The helical face of a minibinder against a DUF3795 domain-containing protein

The target was a bacterial DUF3795 domain-containing protein, a family named for a domain of unknown function; the chain may be one domain of a larger protein.

Target sequence: MSTRMNQNEIIAPCGMNCQLCYGYVRKKNRCNGCLRMNNANEPDVWRKCSIVHCEDRAKTASGFCYECTRYPCRRLKDLDKRYTTKYGMSMLDNLLFIKEKGLEEFVRAEQEKWKCRNCGAGLSVHRDFCLQCGNKYR

The starting binder was a 76-residue minibinder, which served as the first working design.

Starting binder sequence: QNLFHHLSPQEAQALKMELQEMIMDLKFADDMLWMREQYLIDKGGGDSEEEIRRIRSIRSDIEIIKSELKELRSQL

In silico complex, binder last:
Amino acid sequence: MSTRMNQNEIIAPCGMNCQLCYGYVRKKNRCNGCLRMNNANEPDVWRKCSIVHCEDRAKTASGFCYECTRYPCRRLKDLDKRYTTKYGMSMLDNLLFIKEKGLEEFVRAEQEKWKCRNCGAGLSVHRDFCLQCGNKYR
Amino acid sequence: QNLFHHLSPQEAQALKMELQEMIMDLKFADDMLWMREQYLIDKGGGDSEEEIRRIRSIRSDIEIIKSELKELRSQL
């Protein structure tokens, strides 16, 4: 049985959508999600993610980085640049959407945005083809 | 010389998919190590310097292995 996160926990504080993350969606050694990384039975390098464990972020009402007084911090900007450059997905854009439209609307929009045009399956940003049918989408 | 000339088309396709999966796993591991490396660079300190060097060495090894797997995949 899958140990999938519920919708309230699928979006990381940095704006990453775990439904797009190869580590979350792959068949083997699956990540439990950024908000559940501290599972003692899962040795995982991102268990020590500085954004997830950031005290300044944790003090915010929403738990998202956009409420932090240092937003956008250098660490978040560096992560955003890497994902924008390598994968065509912006953490900062995601956080702005969540701030303006709310988490529920963001999740709905993401499910439609990252749907394979050939077979309808959810895509992963970490590769340029659909995991289900192989169609190249970017 | 093609190392896989003896494989059936079905065997070749199965191996190609496995190599593709291995390459993707390594690519993701590198992303996670990059994130840890950035954290340590921001944190600073003498303890961080040794861990940064070790992470960079592992990331370099990952690139070598990825390149070799991609070369094998290209023969299929």

The target site combined helices with neighbouring loops. It offered aromatic residues (Y22, W46, Y87, F129) and many positive charges (R26, R75, R82, K86). The binder met it almost entirely with its helix 1. Every structure and outcome below is a prediction model's view of the interface, computed and not measured at the bench. Each mutant was built on the working design, which was replaced only when the mutant was predicted to be better.

1. The first mutant carried the edit M35Q, probably a neutral change, and the working design was kept. Binder M35, on helix 1, had only grazed target C49, whereas Q35 lay against target L79. Elsewhere, binder M32 lost its contact with V45 and binder D42 its salt bridge with R75. The original side chain had made little contact, which may be why replacing it cost little.

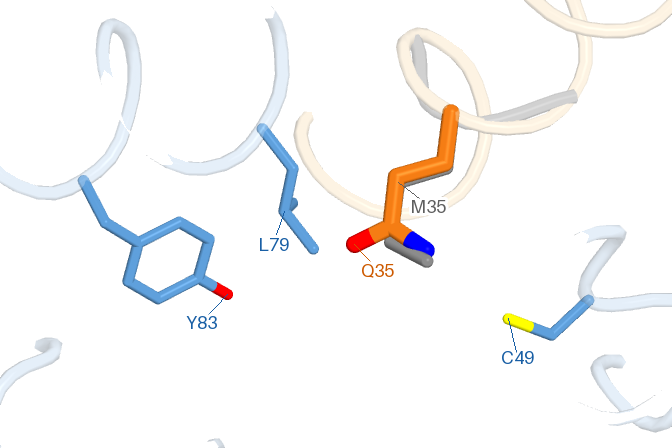
Close-up of M35Q with target residues C49, L79 and Y83; the old side chain is gray, the new one orange and the target blue. The close-ups each come from a single predicted structure, whose polar contacts are dashed; the text goes by what most predictions agree on, which may be fewer bonds.

2. The second mutant combined D25P and D30L; relative to the working design, binding was predicted to deteriorate greatly, and the edits were dropped. Binder D25 had hydrogen-bonded to target Y22 and paired with R26, while binder D30 had formed a salt bridge with R82. Neither replacement was placed reliably by the model. Proline is poorly suited to the middle of a helix, which probably contributed, though the two edits were not separated.

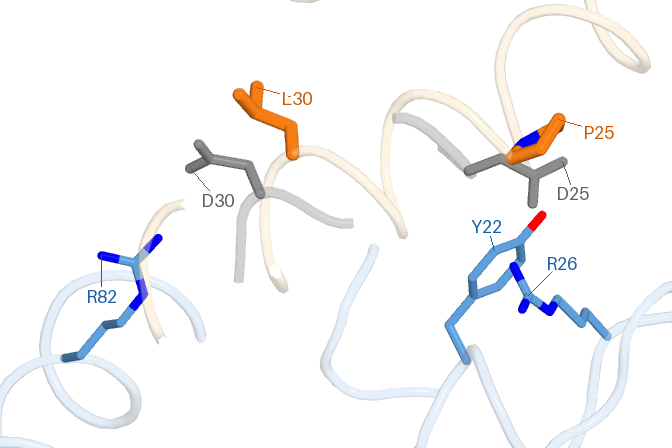
Close-up of D25P and D30L, the mutant laid onto the earlier design's pose, with target residues Y22, R26 and R82.

3. With D31Y and R59S together, the mutant likely ranked far below the working design as a binder, and neither edit was retained. Binder D31 had bridged target R82 and K86 and had hydrogen-bonded to Y87. Binder R59, on helix 2, had sat near R82, a pairing of like charges. The new side chains had no dependable position. Loss of the acid facing two basic residues is the likelier cause, since removing R59 should have eased a repulsion, but the pair was tested only jointly.

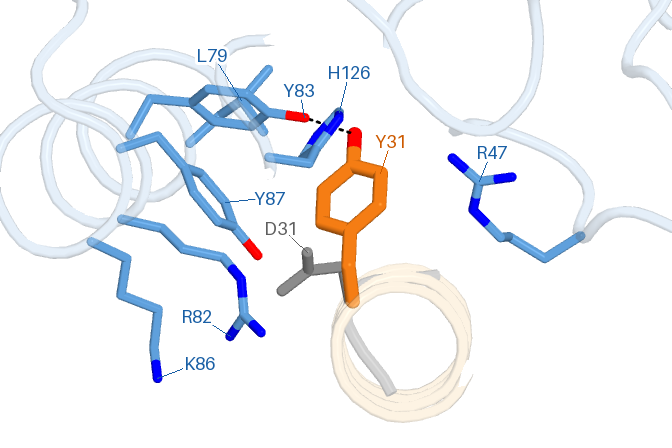
Close-up of D31Y with target residues R47, L79, R82, Y83, K86, Y87 and H126.

4. Applied together to the working design, M24E, F28L and W34F were predicted to disfavor binding, and the design stayed as it was. Binder M24 had touched target Y22, R127 and F129; F28 had filled a pocket formed by C21, Y22, G23, R26, W46 and H126; W34 had lain against D78, L79 and R82. None of the three replacements gave a trustworthy contact. Loss of the aromatic ring at position 28 may have mattered, but the share of each edit is unknown.

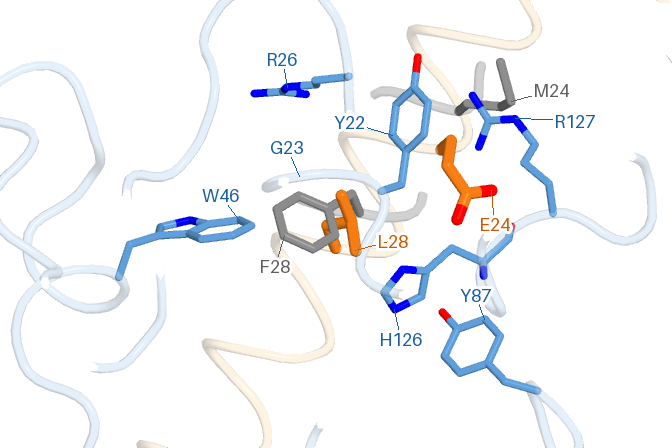
Close-up of M24E and F28L with target residues Y22, G23, R26, W46, Y87, H126 and R127.

5. The next mutant paired F28H with D31E and was probably a much worse binder, so the working design was unchanged. Both positions lay at the centre of the interface: F28 in its largely aromatic pocket, D31 against target R82, K86 and Y87. The model could not place either new side chain with assurance. Histidine is more polar than phenylalanine, which may have suited the pocket poorly. Glutamate kept the charge of D31 but was longer, and its effect cannot be isolated here.

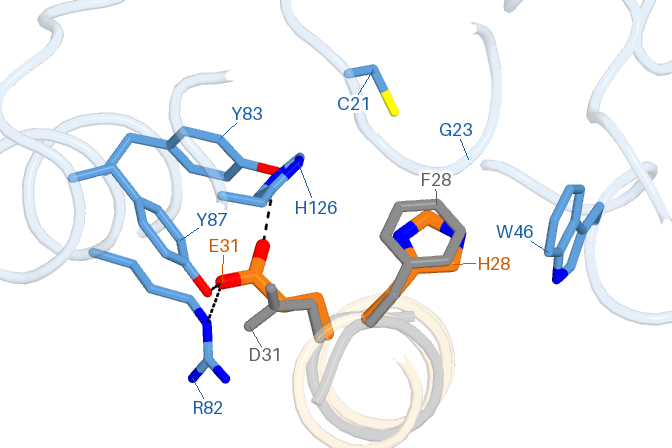
Close-up of F28H and D31E with target residues C21, G23, W46, R82, Y83, Y87 and H126.

6. For D30E, relative to the working design, binding was predicted to persist essentially unchanged, and the edit was not carried forward. Binder D30 had formed a salt bridge with target R82; E30 came only marginally close to that arginine. Binder R36 meanwhile gained a contact with K48. The negative charge was preserved, which may explain why so little was lost.

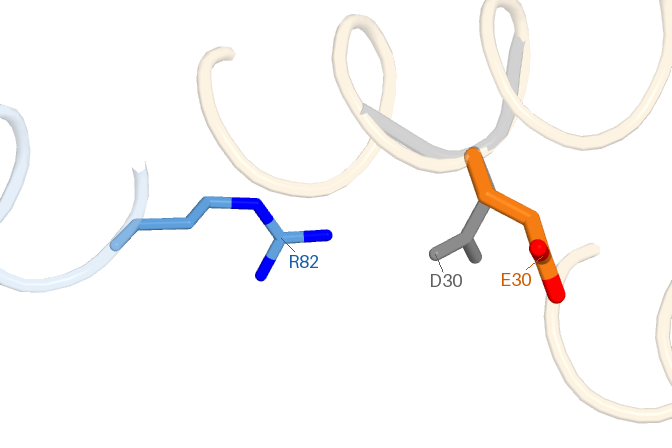
Close-up of D30E with target residue R82.

7. With D31W alone, the mutant likely ranked far below the working design as a binder, and the aspartate was kept. This single edit isolated position 31. The salt bridges of binder D31 with target R82 and K86, and its hydrogen bond to Y87, gave way to a large ring with no settled position. The inference is that a bulky, uncharged side chain could not replace the acid beside these basic residues.

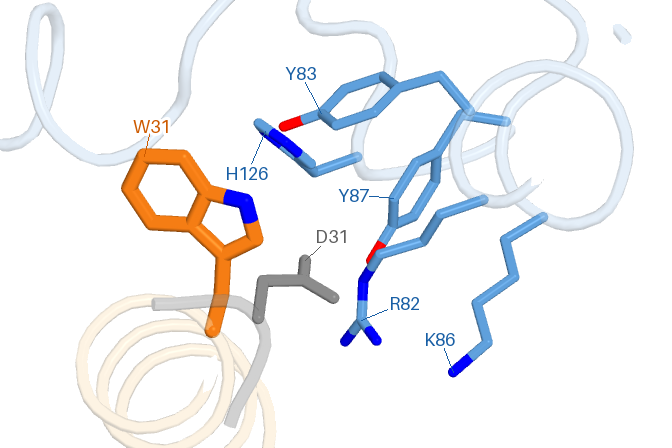
Close-up of D31W with target residues R82, Y83, K86, Y87 and H126.

8. Applied to the working design, D31L and D42A together were predicted to disfavor binding, and both were set aside. L31 still lay against target R82 but could no longer pair with it or with K86. At the far end of helix 1, A42 made no steady contact where D42 had bridged R75. Binder Q20 also lost F129, and M32 lost V45. The missing charge at position 31 is again the likelier cause; the D42 salt bridge had already vanished in the M35Q mutant without a predicted penalty.

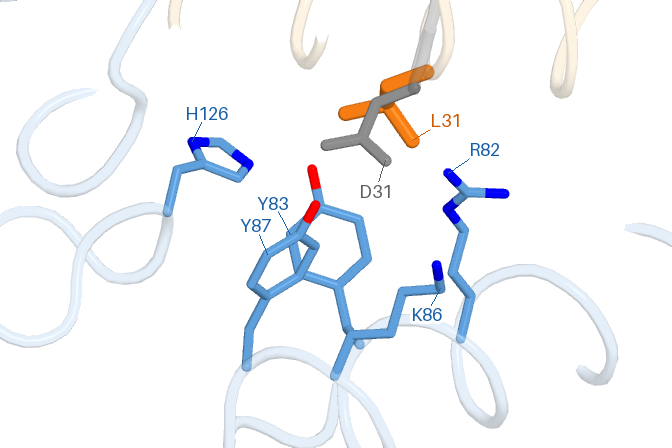
Close-up of D31L with target residues R82, Y83, K86, Y87 and H126.

9. The next mutant combined D30S and R36V and was probably a worse binder; the working design stood. Binder D30 had paired with target R82, while R36 had only skimmed K48. Neither S30 nor V36 was positioned with confidence. Serine removed the negative charge that D30E had preserved, a plausible reason for the different outcomes, although R36V was never tested separately.

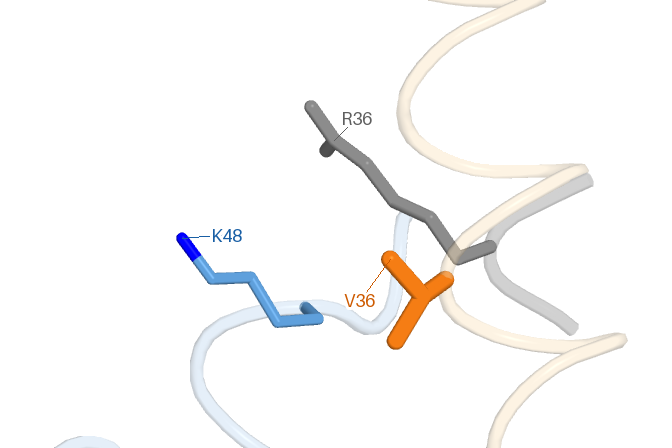
Close-up of R36V with target residue K48.

10. For Q20L, E21Q and Y39H together, relative to the working design, binding was predicted to persist about unchanged, and none was adopted. L20 still met target F129, Q21 still just reached Y22, and H39 still lay against S50. Only the salt bridge between binder D42 and target R75 disappeared. The three direct contacts survived, which fits the neutral prediction.

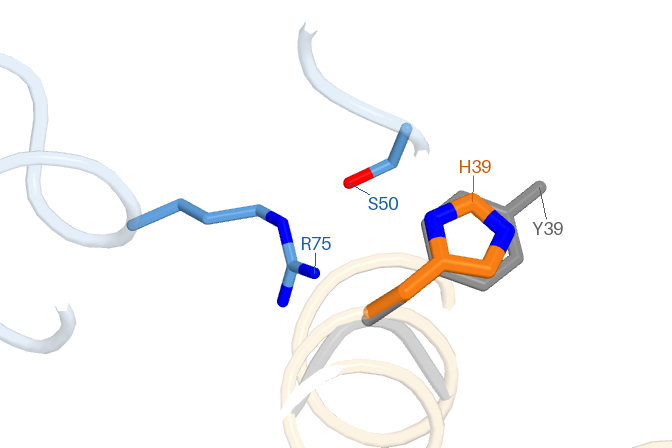
Close-up of Y39H with target residues S50 and R75.

11. With F28I, the mutant likely ranked below the working design as a binder, so F28 was kept. This was position 28 tested alone. Isoleucine is also hydrophobic, yet it had no reliable placement in the pocket of target C21, Y22, G23, R26, W46 and H126. The inference is that this pocket favored a flat aromatic ring over a branched aliphatic side chain.

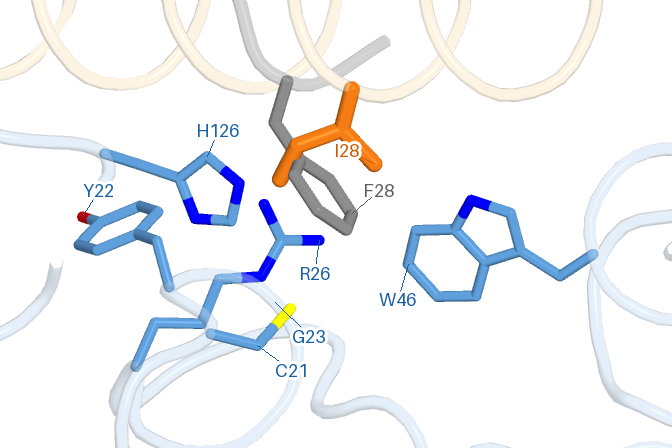
Close-up of F28I with target residues C21, Y22, G23, R26, W46 and H126.

12. Applied to the working design, Y39F was predicted to be binding-neutral, and the tyrosine remained. F39 rested on target S50 just as Y39 had, while the salt bridge between binder D42 and target R75 was again lost. The hydroxyl of Y39 had made no recorded hydrogen bond to the target, so its removal probably cost little.

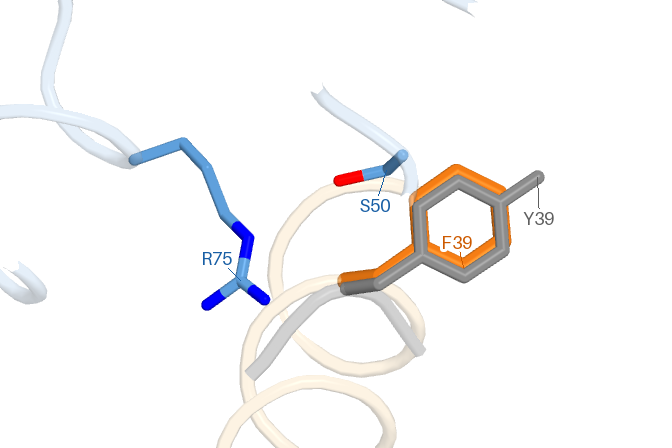
Close-up of Y39F with target residues S50 and R75.

13. The next mutant carried F28Y, probably a better binder, and it became the working design. Y28 kept its ring against target Y22, G23 and H126 and gained a hydrogen bond to the backbone of G23, although contacts with C21, R26 and W46 dropped out. Nearby, binder D25 exchanged its links to Y22 and R26 for a salt bridge with R127, Q20 hydrogen-bonded to D128, and D42 to S50. The likely advantage was an added polar group without loss of the aromatic ring.

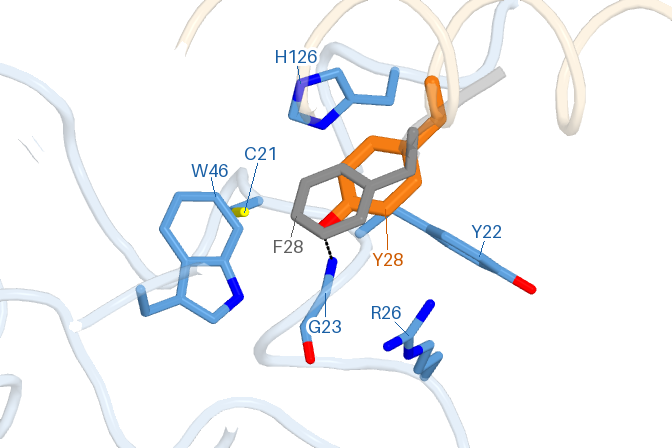
Close-up of F28Y with target residues C21, Y22, G23, R26, W46 and H126.

14. For D25E, M35D and K66L together, relative to the new working design, binding was predicted to deteriorate greatly, and all three were rejected. E25 gained a hydrogen bond to target Y22 and a salt bridge with R26 in place of the D25 pairing with R127. D35 exchanged a contact with C49 for a salt bridge with R75, and position 66, on helix 2, had no steady contact either way. Binder Y28 lost its hydrogen bond to G23 and its contact with H126. These changes do not account for so large a loss, nor do they show which edit caused it.

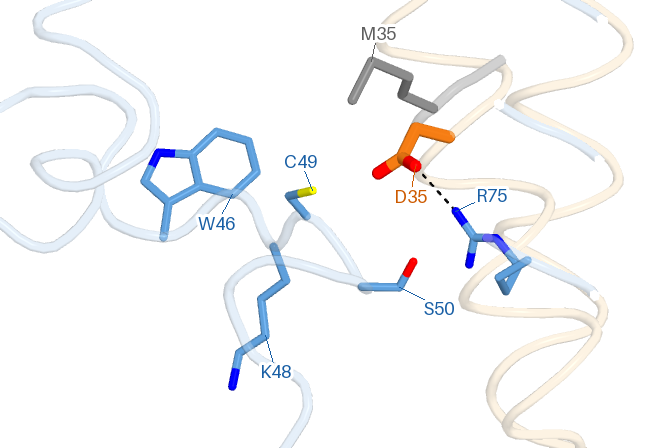
Close-up of M35D with target residues W46, K48, C49, S50 and R75.

15. With M17H and M24A, the mutant likely ranked above the working design as a binder, and both edits were carried forward. H17 came just within reach of target F129, where M17 had made no steady contact. A24 kept R127 but gave up D128. Binder K27 gained a contact with Y87, while Q20 lost its hydrogen bond to D128. The contacts do not clearly explain the gain, and neither edit can be credited alone.

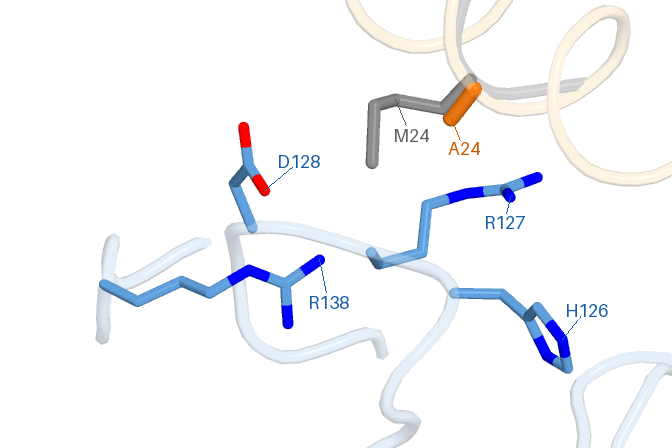
Close-up of M24A with target residues H126, R127, D128 and R138.

16. Applied to the working design, Y28Q was predicted to disfavor binding strongly, and Y28 was retained. Q28 touched only target H126, losing Y22, G23 and the hydrogen bond to the G23 backbone. Contacts of binder E21 with F129 and K27 with Y87 also went. Glutamine is polar but has no aromatic ring, so the ring appears to have been essential to the benefit of tyrosine.

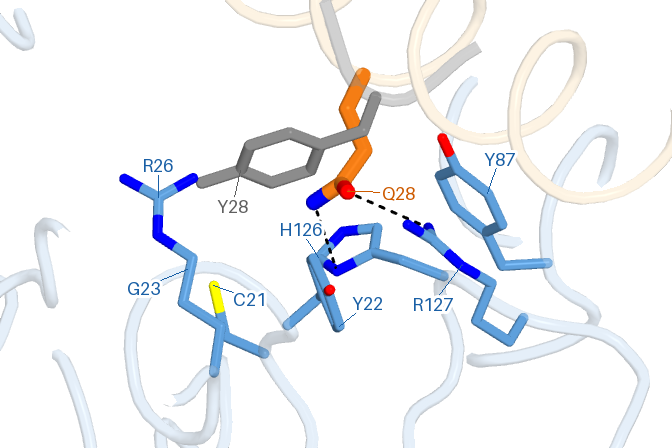
Close-up of Y28Q with target residues C21, Y22, G23, R26, Y87, H126 and R127.

17. The next mutant combined Q20N, K27N and M35D; it was probably a better binder, and it became the working design. N20 rested more firmly on target F129. K27 had touched Y87 and hydrogen-bonded to K86 through its own backbone, but lay near the like-charged R138; N27 met Y87 and H126, and its side chain hydrogen-bonded to the H126 backbone. D35 replaced a contact with C49 by salt bridges with R47 and R75. Binder D25 lost R127, and Y28 lost its bond to G23. A better charge match to this basic surface may explain the gain, but the edits were not separated, and M35D had also been part of a much worse combination.

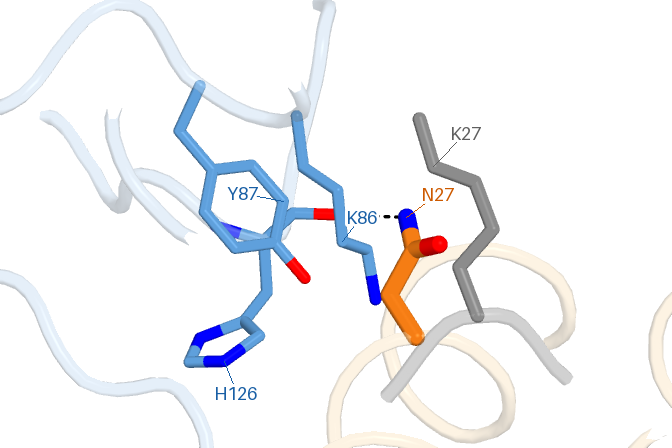
Close-up of K27N with target residues K86, Y87 and H126.

18. For K16I, E21T and D25E together, relative to the working design, binding was predicted to deteriorate greatly, and the edits were discarded. I16 lost the contact of K16 with target F129. T21 only brushed Y22, where E21 had bridged R127 and touched L131. E25 gained a hydrogen bond to Y22 and a salt bridge with R26, while binder Y28 and M32 lost D44. Removal of the acid facing R127 may have contributed, but no single edit can be blamed.

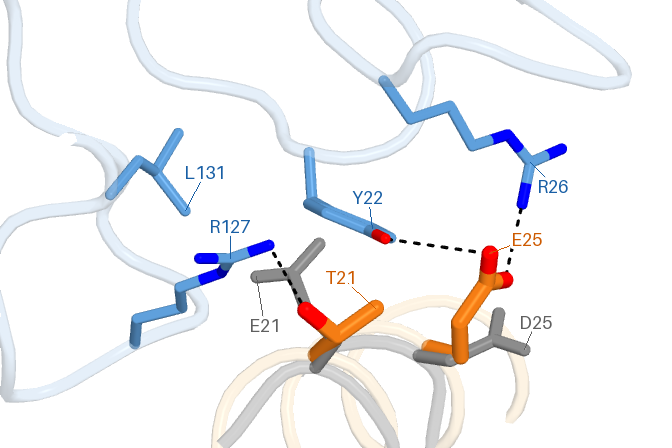
Close-up of E21T and D25E with target residues Y22, R26, R127 and L131.

The overall best was therefore the mutant carrying Q20N, K27N and M35D on top of F28Y, M17H and M24A. It was predicted to be a far better binder than the starting design.

Final binder sequence: QNLFHHLSPQEAQALKHELNEMIADLNYADDMLWDREQYLIDKGGGDSEEEIRRIRSIRSDIEIIKSELKELRSQL

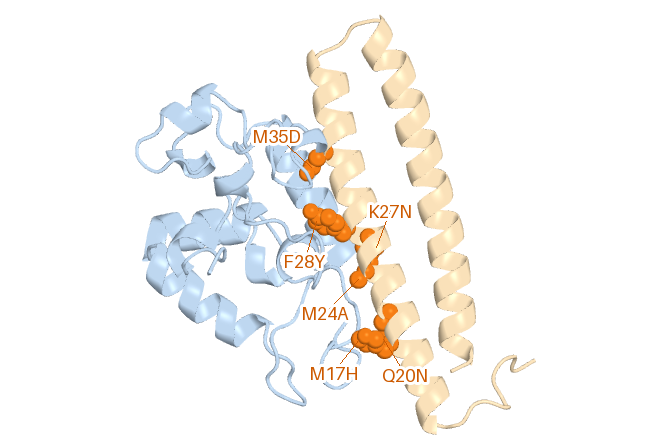
The whole final complex, with the target pale blue, the binder pale orange and the side chains that differ from the start shown as orange spheres.

The predictions favor a binder that lays one helix across this site, with an aromatic residue at its centre and acids facing the target's basic residues. Position 28 carried the clearest lesson: tyrosine was preferred to phenylalanine, while isoleucine and glutamine, each tested alone, were worse. In the final model, Y28 reached target Y22, G23 and H126 and hydrogen-bonded to D44.

Position 31 favored aspartate, set among target R82, K86 and Y87. Tryptophan alone was much worse, and every other replacement there occurred in a losing combination. Position 30 tolerated glutamate, but the mutants that removed its charge were worse, always with a second edit present.

Other preferences are more tentative. Alanine at 24, asparagine at 20 and 27, and aspartate at 35 arrived in winning groups, so their separate values are unknown. Glutamate at 21 appeared useful once it paired with target R127. Aspartate at 25 is the cautious choice, because both mutants with glutamate there were much worse, though other edits accompanied it. Position 39 was forgiving: phenylalanine was neutral alone, and histidine was neutral within a group.

The predictions therefore advise against removing the aromatic ring at 28 or the acid at 31, and against proline within the contacting helix. They also caution against judging an edit by its salt bridges alone, since the one between binder D42 and target R75 came and went with no predicted cost.